How does a binder grip a helical surface that is oily in the middle and charged around the edges? It has to cover phenylalanine, isoleucine and leucine side chains closely enough to exclude water, while leaving the nearby lysines, arginines and glutamates either solvated or paired. That is the problem posed by our target, the RNA-binding protein KhpA from Mesoaciditogaceae.

The target sequence, which may represent one domain of the protein, is: MDLKEPLEFFIKSVSKEPQLVKISEKFEGKKVIYEIFVSEEDIGQIIGKDGRTIKSIDLILRSLKKGEGEFELKVIR

We start from this 89-residue minibinder: MSEEEKEIEALEIALDQYKKLIKKVKNKENKEKGESYATDFKEAIEDLKEILDDDDIDEELLEIALKIFLKGALKMMKILKEKIEKENQ

Predicted structure:
């Protein structure tokens, strides 16, 4: 499953400005890096207290992933 | 019923509705993509149910995850419904 589309919806669901959400993919070998771009006002909310929001999104994606391979979420400031 | 159990039930209901929408999809590529998503969502819901039963889980983390999963899944299903309505025009 391509995780980019669900990731975009998960980030939008916690964003004050969902229209400014953009997800990009980078590849480092077999590892996919999902770069998360949001408004500056949303960065804190996307990360959440003690990083719990971004960790929760990571948990969802790991539950959705059924193939082999690695990914990483990276909030771009 | 706990908040997490309510969110799991809502996810299960949403998945059932999504499966019904996929049956209406005419475009082969979109139908196959939708069927793949339905399979992955079902497995994810089952994984999260198993995590909920684990005594070692950070319950606050799981609660936030279930809320985000439900909200995101509903948005994705809304978009699918709109695509199906356009196909039928």
């Amino acid at each position: 499953m391509d995780l980019k589309e669900p990731l975009e919806f998960f980030i939008k669901s916690v964003s004050k400005e969902p229209q400014l959400v953009k997800i990009s993919e980078k590849f480092e070998g077999k590892k996919v890096i999902y770069e998360i771009f949001v408004s500056e006002e949303d960065i804190g909310q996307i990360i959440g207290k003690d990083g719990r929001t971004i960790k929760s999104i990571d948990l969802i994606l790991r539950s959705l992933k059924k193939g082999e391979g690695e990914f990483e979420l990276k909030v771009i400031r | 019923m706990s908040e997490e159990e309510k969110e799991i039930e809502a996810l299960e209901i949403a998945l059932d509705q999504y499966k019904k929408l996929i049956k209406k999809v005419k475009n082969k590529e979109n139908k196959e993509k939708g069927e793949s998503y339905a399979t992955d969502f079902k497995e994810a819901i089952e994984d999260l149910k198993e995590i909920l039963d684990d005594d070692d889980i950070d319950e606050e983390l799981l609660e936030i995850a279930l809320k985000i999963f439900l909200k995101g899944a509903l948005k994705m299903m809304k978009i699918l419904k709109e695509k199906i309505e356009k196909e039928n025009q």

All structures and binding effects here are computed, and none has been tested by experiment.

The binder meets the target with its second and third helices. From helix 2, K33 and Y37 engage target E5, F41 and A44 lie against target L64, and E43 and D47 reach target K66. In the connecting loop, D58 pairs with target R52, as does E60 at the start of helix 3. That helix then runs along the target's S56, I60, F10 and F9. Each design is compared with the reference, meaning the best design so far, and its mutations are carried forward only if it becomes the new reference.

The first design, E43Y+D58E, is predicted to be harmful. In binder helix 2, E43 lies against target K66, whereas the tyrosine finds no lasting partner. The loop's salt bridge to target R52 survives the change from aspartate to the longer glutamate. Removing an acid beside a lysine is a plausible cost, although we cannot separate the two mutations.

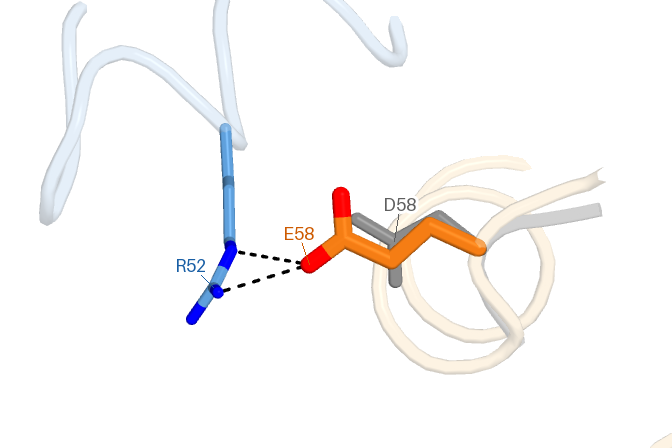
D58E beside target R52, with the old side chain in gray, the new one in orange and target residues in blue. These views use one predicted model apiece and draw its polar contacts as dashes; the text follows the consensus of the predictions, so the two can differ.

E7Y+K75R is predicted to be helpful, and it becomes the reference. Position 7, in binder helix 1, has no regular contact with the target before or after. In helix 3, K75 touches target F9 and S13, while R75 touches F9 and K12; binder K71 also loses its contact with S13. Arginine's broad, flat guanidinium group may suit the surface beside an aromatic ring, but an indirect contribution from Y7 remains possible.

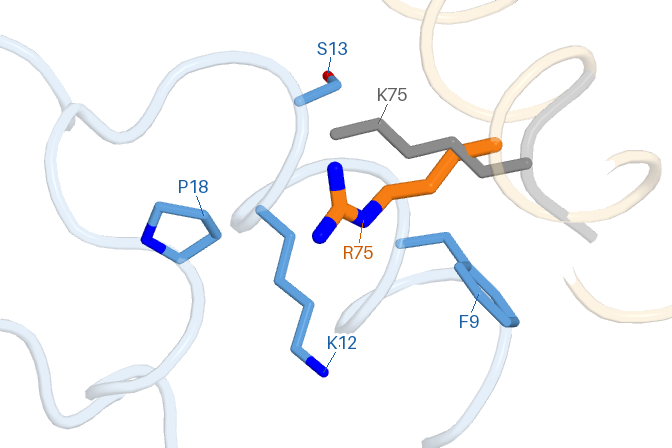
K75R with target F9, K12, S13 and P18.

For A44I+I64T, the prediction is strongly harmful. The larger residue at binder position 44 keeps target L64 and trades S63 for I60. In helix 3, the threonine retains target S56 and adds R52. Elsewhere, binder I68 gains target T53, but Y37 and D40 leave target M1, and L48 leaves target L59. These scattered changes suggest a shift in how the helices sit, without telling us which mutation causes it.

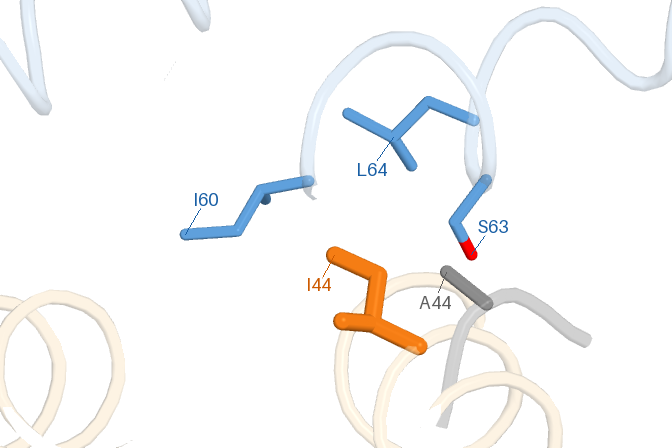
A44I with target I60, S63 and L64.

I64T+F69M is also predicted to be harmful, though less so. Binder T64 again touches target R52 and S56. In helix 3, F69 spans target F10 and I60, but methionine reaches only I60, giving up an aromatic pairing. Small gains at target S56 and S13 accompany lost contacts at M1 and R52. Both mutations reduce nonpolar surface, which may explain the result.

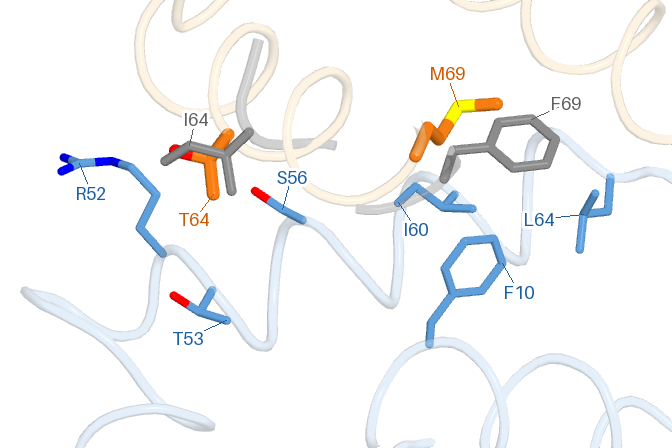
I64T+F69M with target F10, R52, T53, S56, I60 and L64.

Next comes F41L+D58S, predicted to be very harmful. In the reference, binder F41 only grazes target L64, and D58 forms its salt bridge with R52. The variant has no reliably modeled binding arrangement, so we have no new contacts to read. Serine cannot supply the negative charge, and the phenylalanine may help support the binder's own helices.

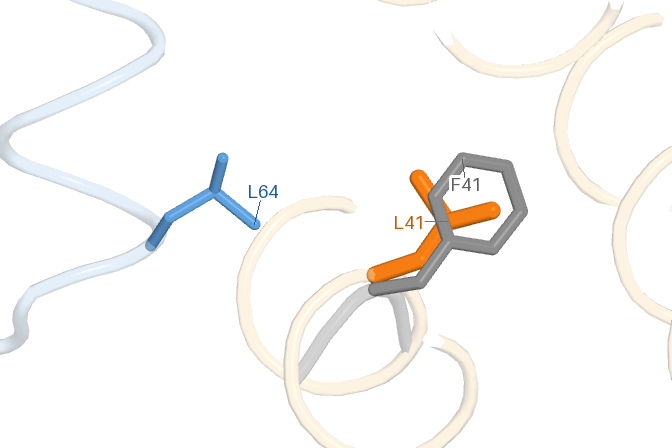
F41L near target L64, with the variant superimposed on the earlier design's pose.

A large harmful effect is predicted for I64M+A65L. Both original residues in binder helix 3 rest against target S56, and A65 also meets target I60. After mutation, the binder's placement is uncertain. An alanine at an interface can mark a spot where two helices approach closely, and leucine may simply need more room than this one offers.

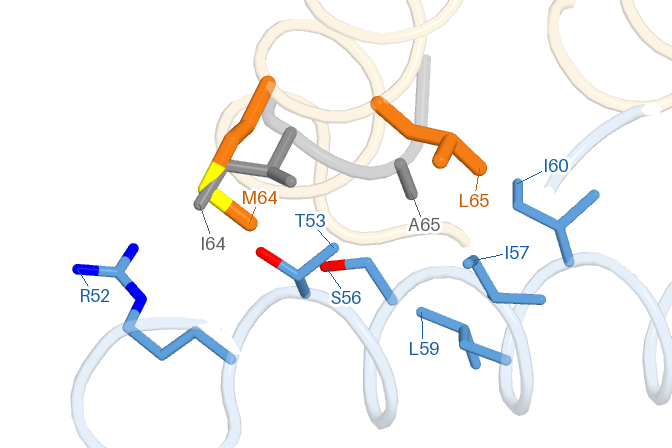
I64M+A65L with target R52, T53, S56, I57, L59 and I60.

Y37F+M76A is predicted to be severely harmful. Binder Y37 touches target M1 and hydrogen-bonds to E5. Phenylalanine lacks the hydroxyl and holds neither contact. Binder K33 also loses its salt bridge to E5, and A44 loses target S63 and L64, so much of helix 2 disengages. In helix 3, A76 still touches target F9, but offers far less surface than methionine. Either change could contribute.

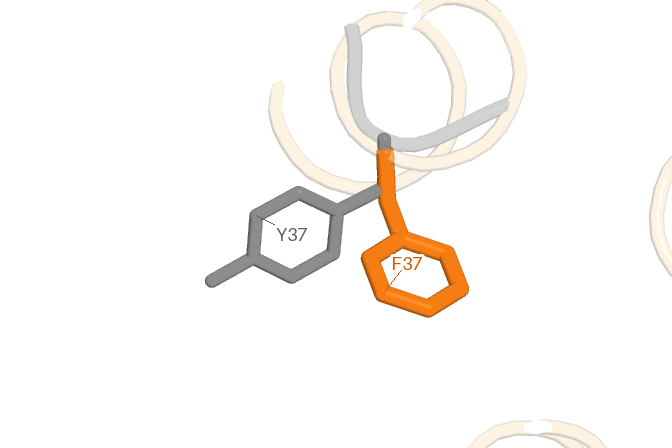
Y37F, with the old binder superimposed on the new pose and no target residue close enough to draw.

With D58E+L61M, the predicted effect is very harmful. The loop's salt bridge again survives. Binder L61, early in helix 3, fits against target R52, K55 and S56. Methionine keeps K55 and the backbone hydrogen bond to S56, but loses the remaining packing, and binder E60 no longer lies against R52. A new hydrogen bond from binder R75 to the backbone of target K12 does not compensate. Poorer coverage of R52 is one possible explanation.

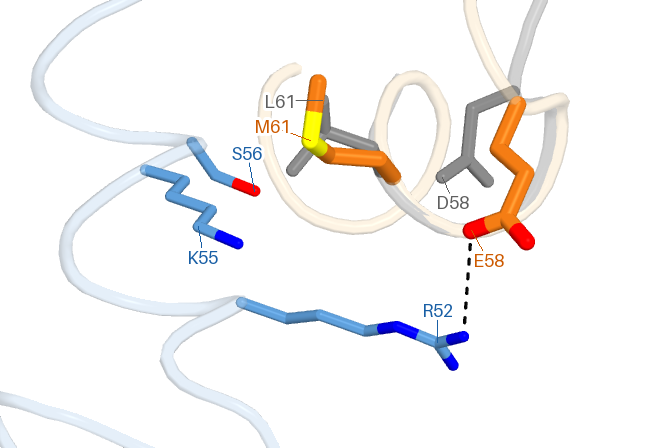
D58E+L61M with target R52, K55 and S56.

L61F+M76S is predicted to be strongly harmful, and no dependable model of the complex emerges. The mutations affect opposite ends of the binder's helix 3 contact surface. A rigid ring may fit poorly where leucine meets target R52, K55 and S56, while a small polar serine is an unlikely substitute for methionine against target F9.

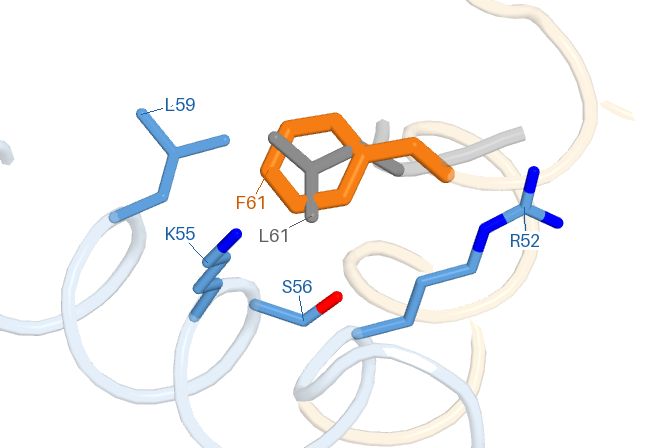
L61F with target R52, K55, S56 and L59.

The prediction for L61I+M76A is likewise very harmful. Binder I61 keeps target R52 and K55 and the backbone hydrogen bond to S56, losing only the packing against that serine. A76 still touches target F9. These modest changes do little to explain so large an effect. Note, however, that touching a ring and covering it are different things, and that this is another unfavorable design with a shortened residue 76.

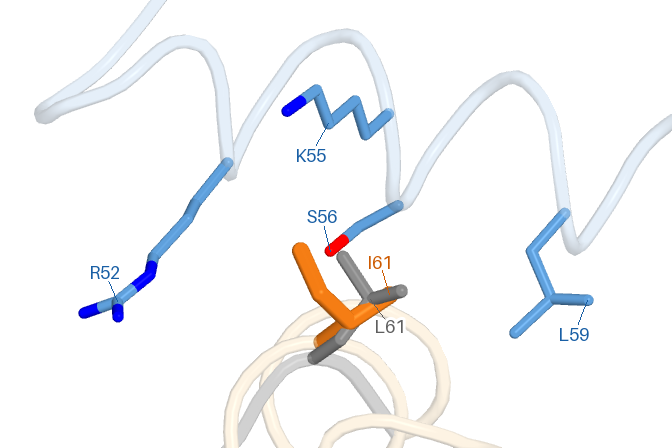
L61I with target R52, K55, S56 and L59.

L62A+A65D is predicted to be extremely harmful, leaving the binding geometry unresolved. In the reference, binder L62 only brushes target L59, while A65 sits against S56 and I60. Aspartate would bring both bulk and charge next to that isoleucine, and burying an unpaired charge is costly. Trimming L62 could also loosen the binder's own core.

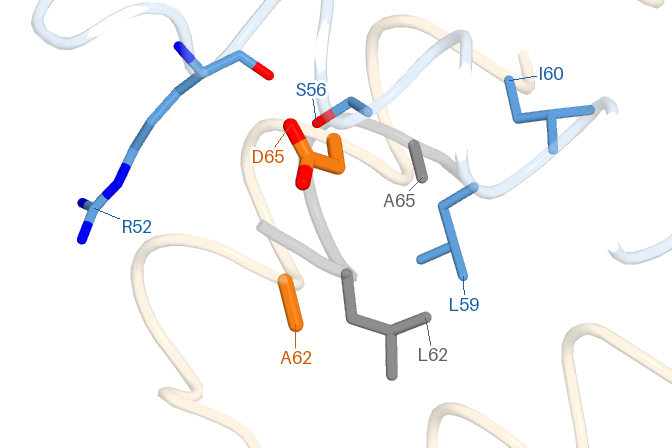
L62A+A65D with target R52, S56, L59 and I60, the variant superimposed on the earlier design's pose.

For L48T+A65Y we again have a strongly harmful prediction and no trustworthy placement. Binder L48, in helix 2, covers target L59 and S63, and threonine is shorter and more polar. Tyrosine would have to fit where the methyl group of A65 meets target S56 and I60. Leucine, aspartate and tyrosine at position 65 all fit the idea of limited space, though each comes with a second mutation.

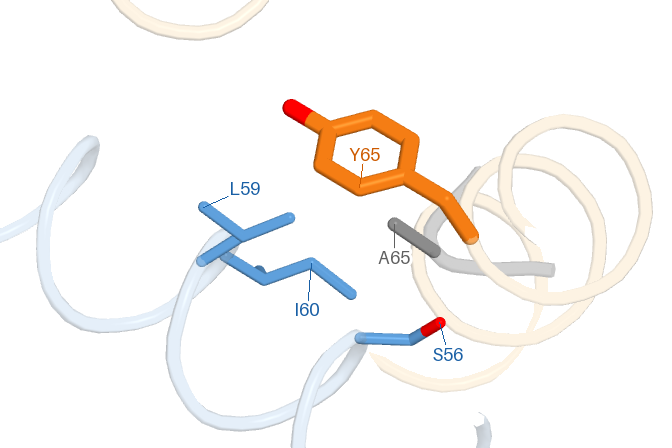
A65Y with target S56, L59 and I60.

E43L+A44F is predicted to be highly harmful. In the reference, binder E43 forms a salt bridge with target K66, and A44 sits against S63 and L64. The variant cannot be positioned with confidence. Leucine removes the charge pairing, and a phenyl ring may be too large or rigid for the space beside it.

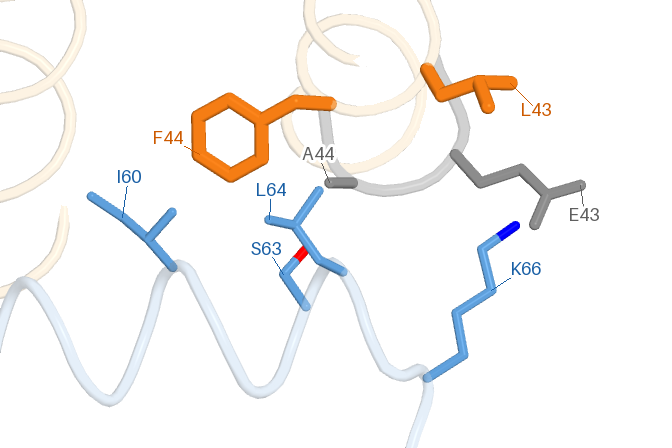
E43L+A44F with target I60, S63, L64 and K66.

Y37S+R75S carries a very harmful prediction, also without a credible bound arrangement. Two large binder side chains become serines: Y37, which engages target M1 and E5, and R75, which lies along F9 and K12. Serine retains a hydroxyl, but probably cannot deliver it to where tyrosine does. A hydrogen-bonding group needs reach as well as the appropriate chemistry.

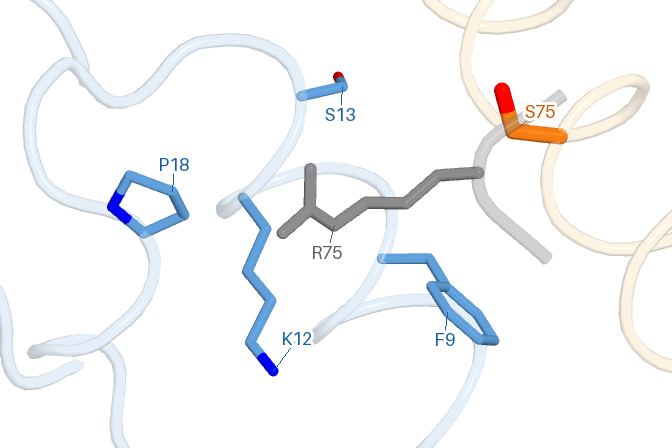
R75S with target F9, K12, S13 and P18.

Now consider E60Q+I68L, predicted to be severely harmful. Binder E60 forms a salt bridge with target R52, and I68 nestles among target F10, V14, I57 and I60. The variant's orientation on the target is left in doubt. Both mutations look conservative, yet glutamine removes a charge and leucine moves a branch point, which could matter in a closely fitted hydrophobic pocket.

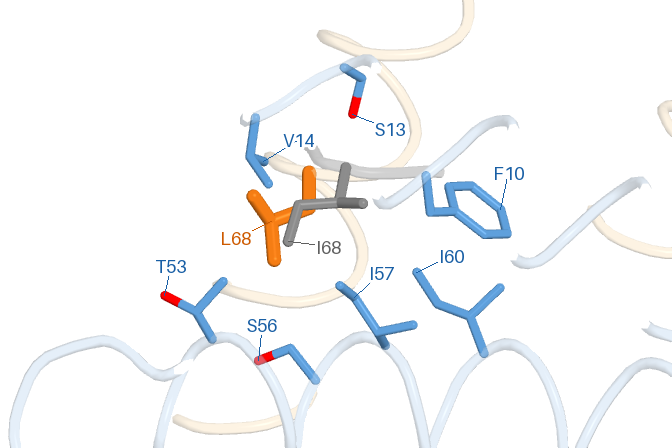
I68L with target F10, S13, V14, T53, S56, I57 and I60.

L61E+R75Q is predicted to be very harmful. A glutamate near target R52 and K55 might seem attractive, but binder E61 forms no salt bridge. It keeps K55 and the backbone hydrogen bond to S56, losing the other packing. Binder Q75 keeps target F9 and loses K12, while K71 regains S13. Possibly this basic patch is better served at position 61 by a nonpolar group against the hydrocarbon stems of its side chains.

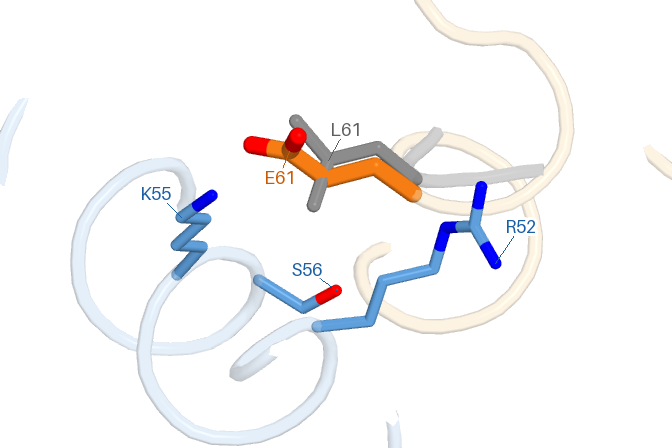
L61E with target R52, K55 and S56.

S36R+L61I is predicted to be helpful and becomes the new reference. Position 36, in binder helix 2, has no persistent target contact as either residue. I61 again holds target R52 and K55 and the backbone hydrogen bond, without packing against S56. The contacts do not explain the gain. Still, isoleucine can evidently be accommodated here, which points toward M76A as the likelier liability in L61I+M76A.

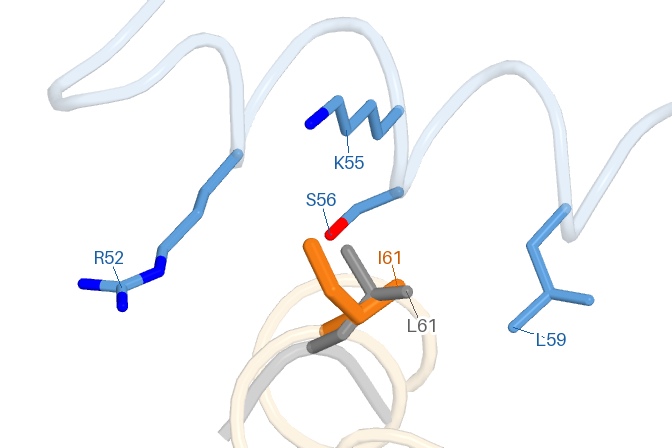
L61I with target R52, K55, S56 and L59.

For E60Q+I68T, the predicted effect is strongly harmful. Binder Q60 stays against target R52, but the salt bridge becomes a hydrogen bond. T68 keeps target F10 and I60 while losing V14 and I57, consistent with a smaller, polar residue underfilling the pocket. Helix 2 also loses contacts with target M1, E5 and L64. Since both designs that alter I68 include E60Q, we cannot divide the cost between them.

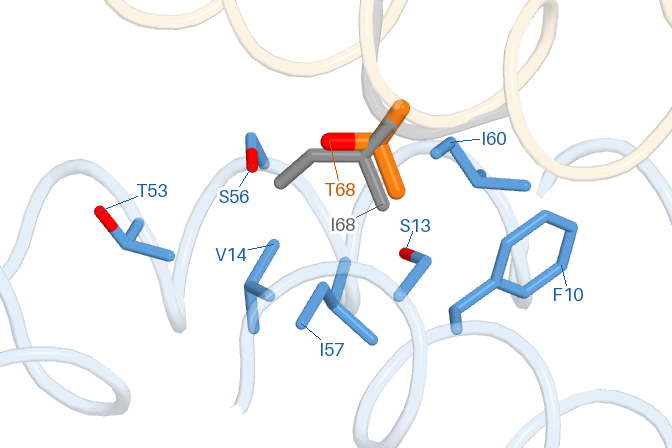
I68T with target F10, S13, V14, T53, S56, I57 and I60.

D40Y+A44I is predicted to be harmless, with essentially no change, so the reference stays. Binder Y40 leaves target M1, hydrogen-bonds to E5 and touches P6 and L64. I44 adds target F10 and I60 while keeping S63 and L64. Binder R36 replaces K33 as the salt-bridge partner of E5, and Y37 and F41 reach target F9, although Y37 loses M1 and its hydrogen bond. Gains and losses appear to balance. Position 44 can therefore take isoleucine in some settings, despite the result for A44I+I64T.

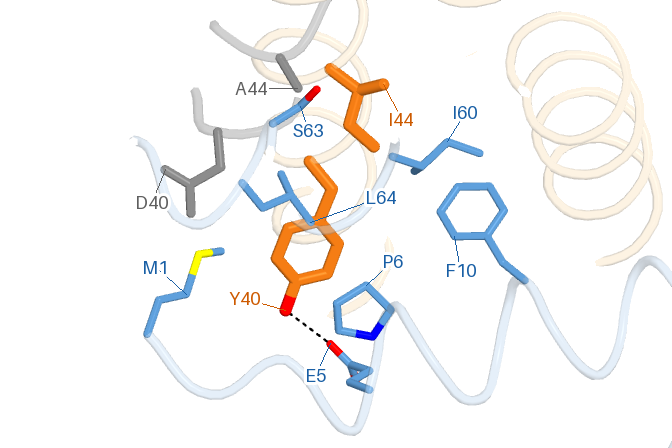
D40Y+A44I with target M1, E5, P6, F10, I60, S63 and L64.

The best design overall carries E7Y+K75R together with S36R+L61I. It is predicted to bind far better than the starting design, and its interface is modeled with confidence.

Its sequence is: MSEEEKYIEALEIALDQYKKLIKKVKNKENKEKGERYATDFKEAIEDLKEILDDDDIDEEILEIALKIFLKGALRMMKILKEKIEKENQ

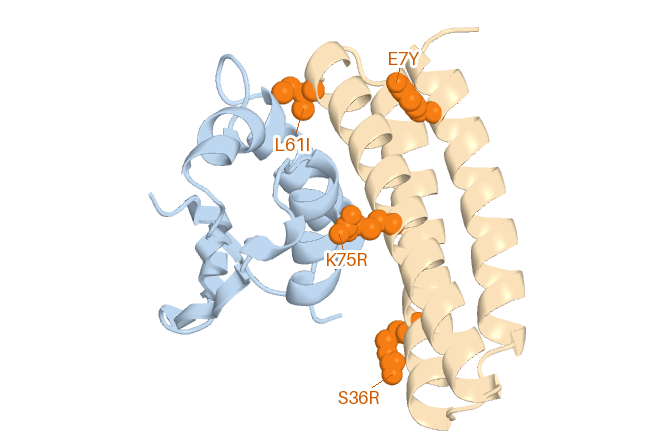
The final complex, with the target in pale blue, the binder in pale orange and side chains that differ from the start as orange spheres.

What does this target want from a binder? Because the mutations come in pairs, the lessons for individual positions are inferences. At the center, the predictions favor closely fitted nonpolar side chains from binder helix 3: isoleucine at 68 among target F10, V14, I57 and I60, phenylalanine at 69 against F10 and I60, isoleucine at 64 beside S56, and a small alanine at 65. Target F9 is covered by binder R75, M76 and I79, with R75 also reaching K12 and P18.

At the basic edge, the predictions favor a branched aliphatic residue at binder position 61 against target R52 and K55, with acids at 58 and 60 to complement R52. Along helix 2, they favor tyrosine at 37 to hydrogen-bond with target E5, supported by K33, and nonpolar residues at 41, 44 and 48 against target M1, L64 and L59. Position 44 accepts alanine or, alongside Y40, isoleucine.

The changes to avoid, on these predictions, are bulk or charge at 65, an aromatic ring at 44 or 61, shorter side chains at 37, 75 and 76, polar replacements at 64 and 68, and removal of the acids at 43, 58 and 60. Even a conservative substitution needs checking for shape, reach and charge.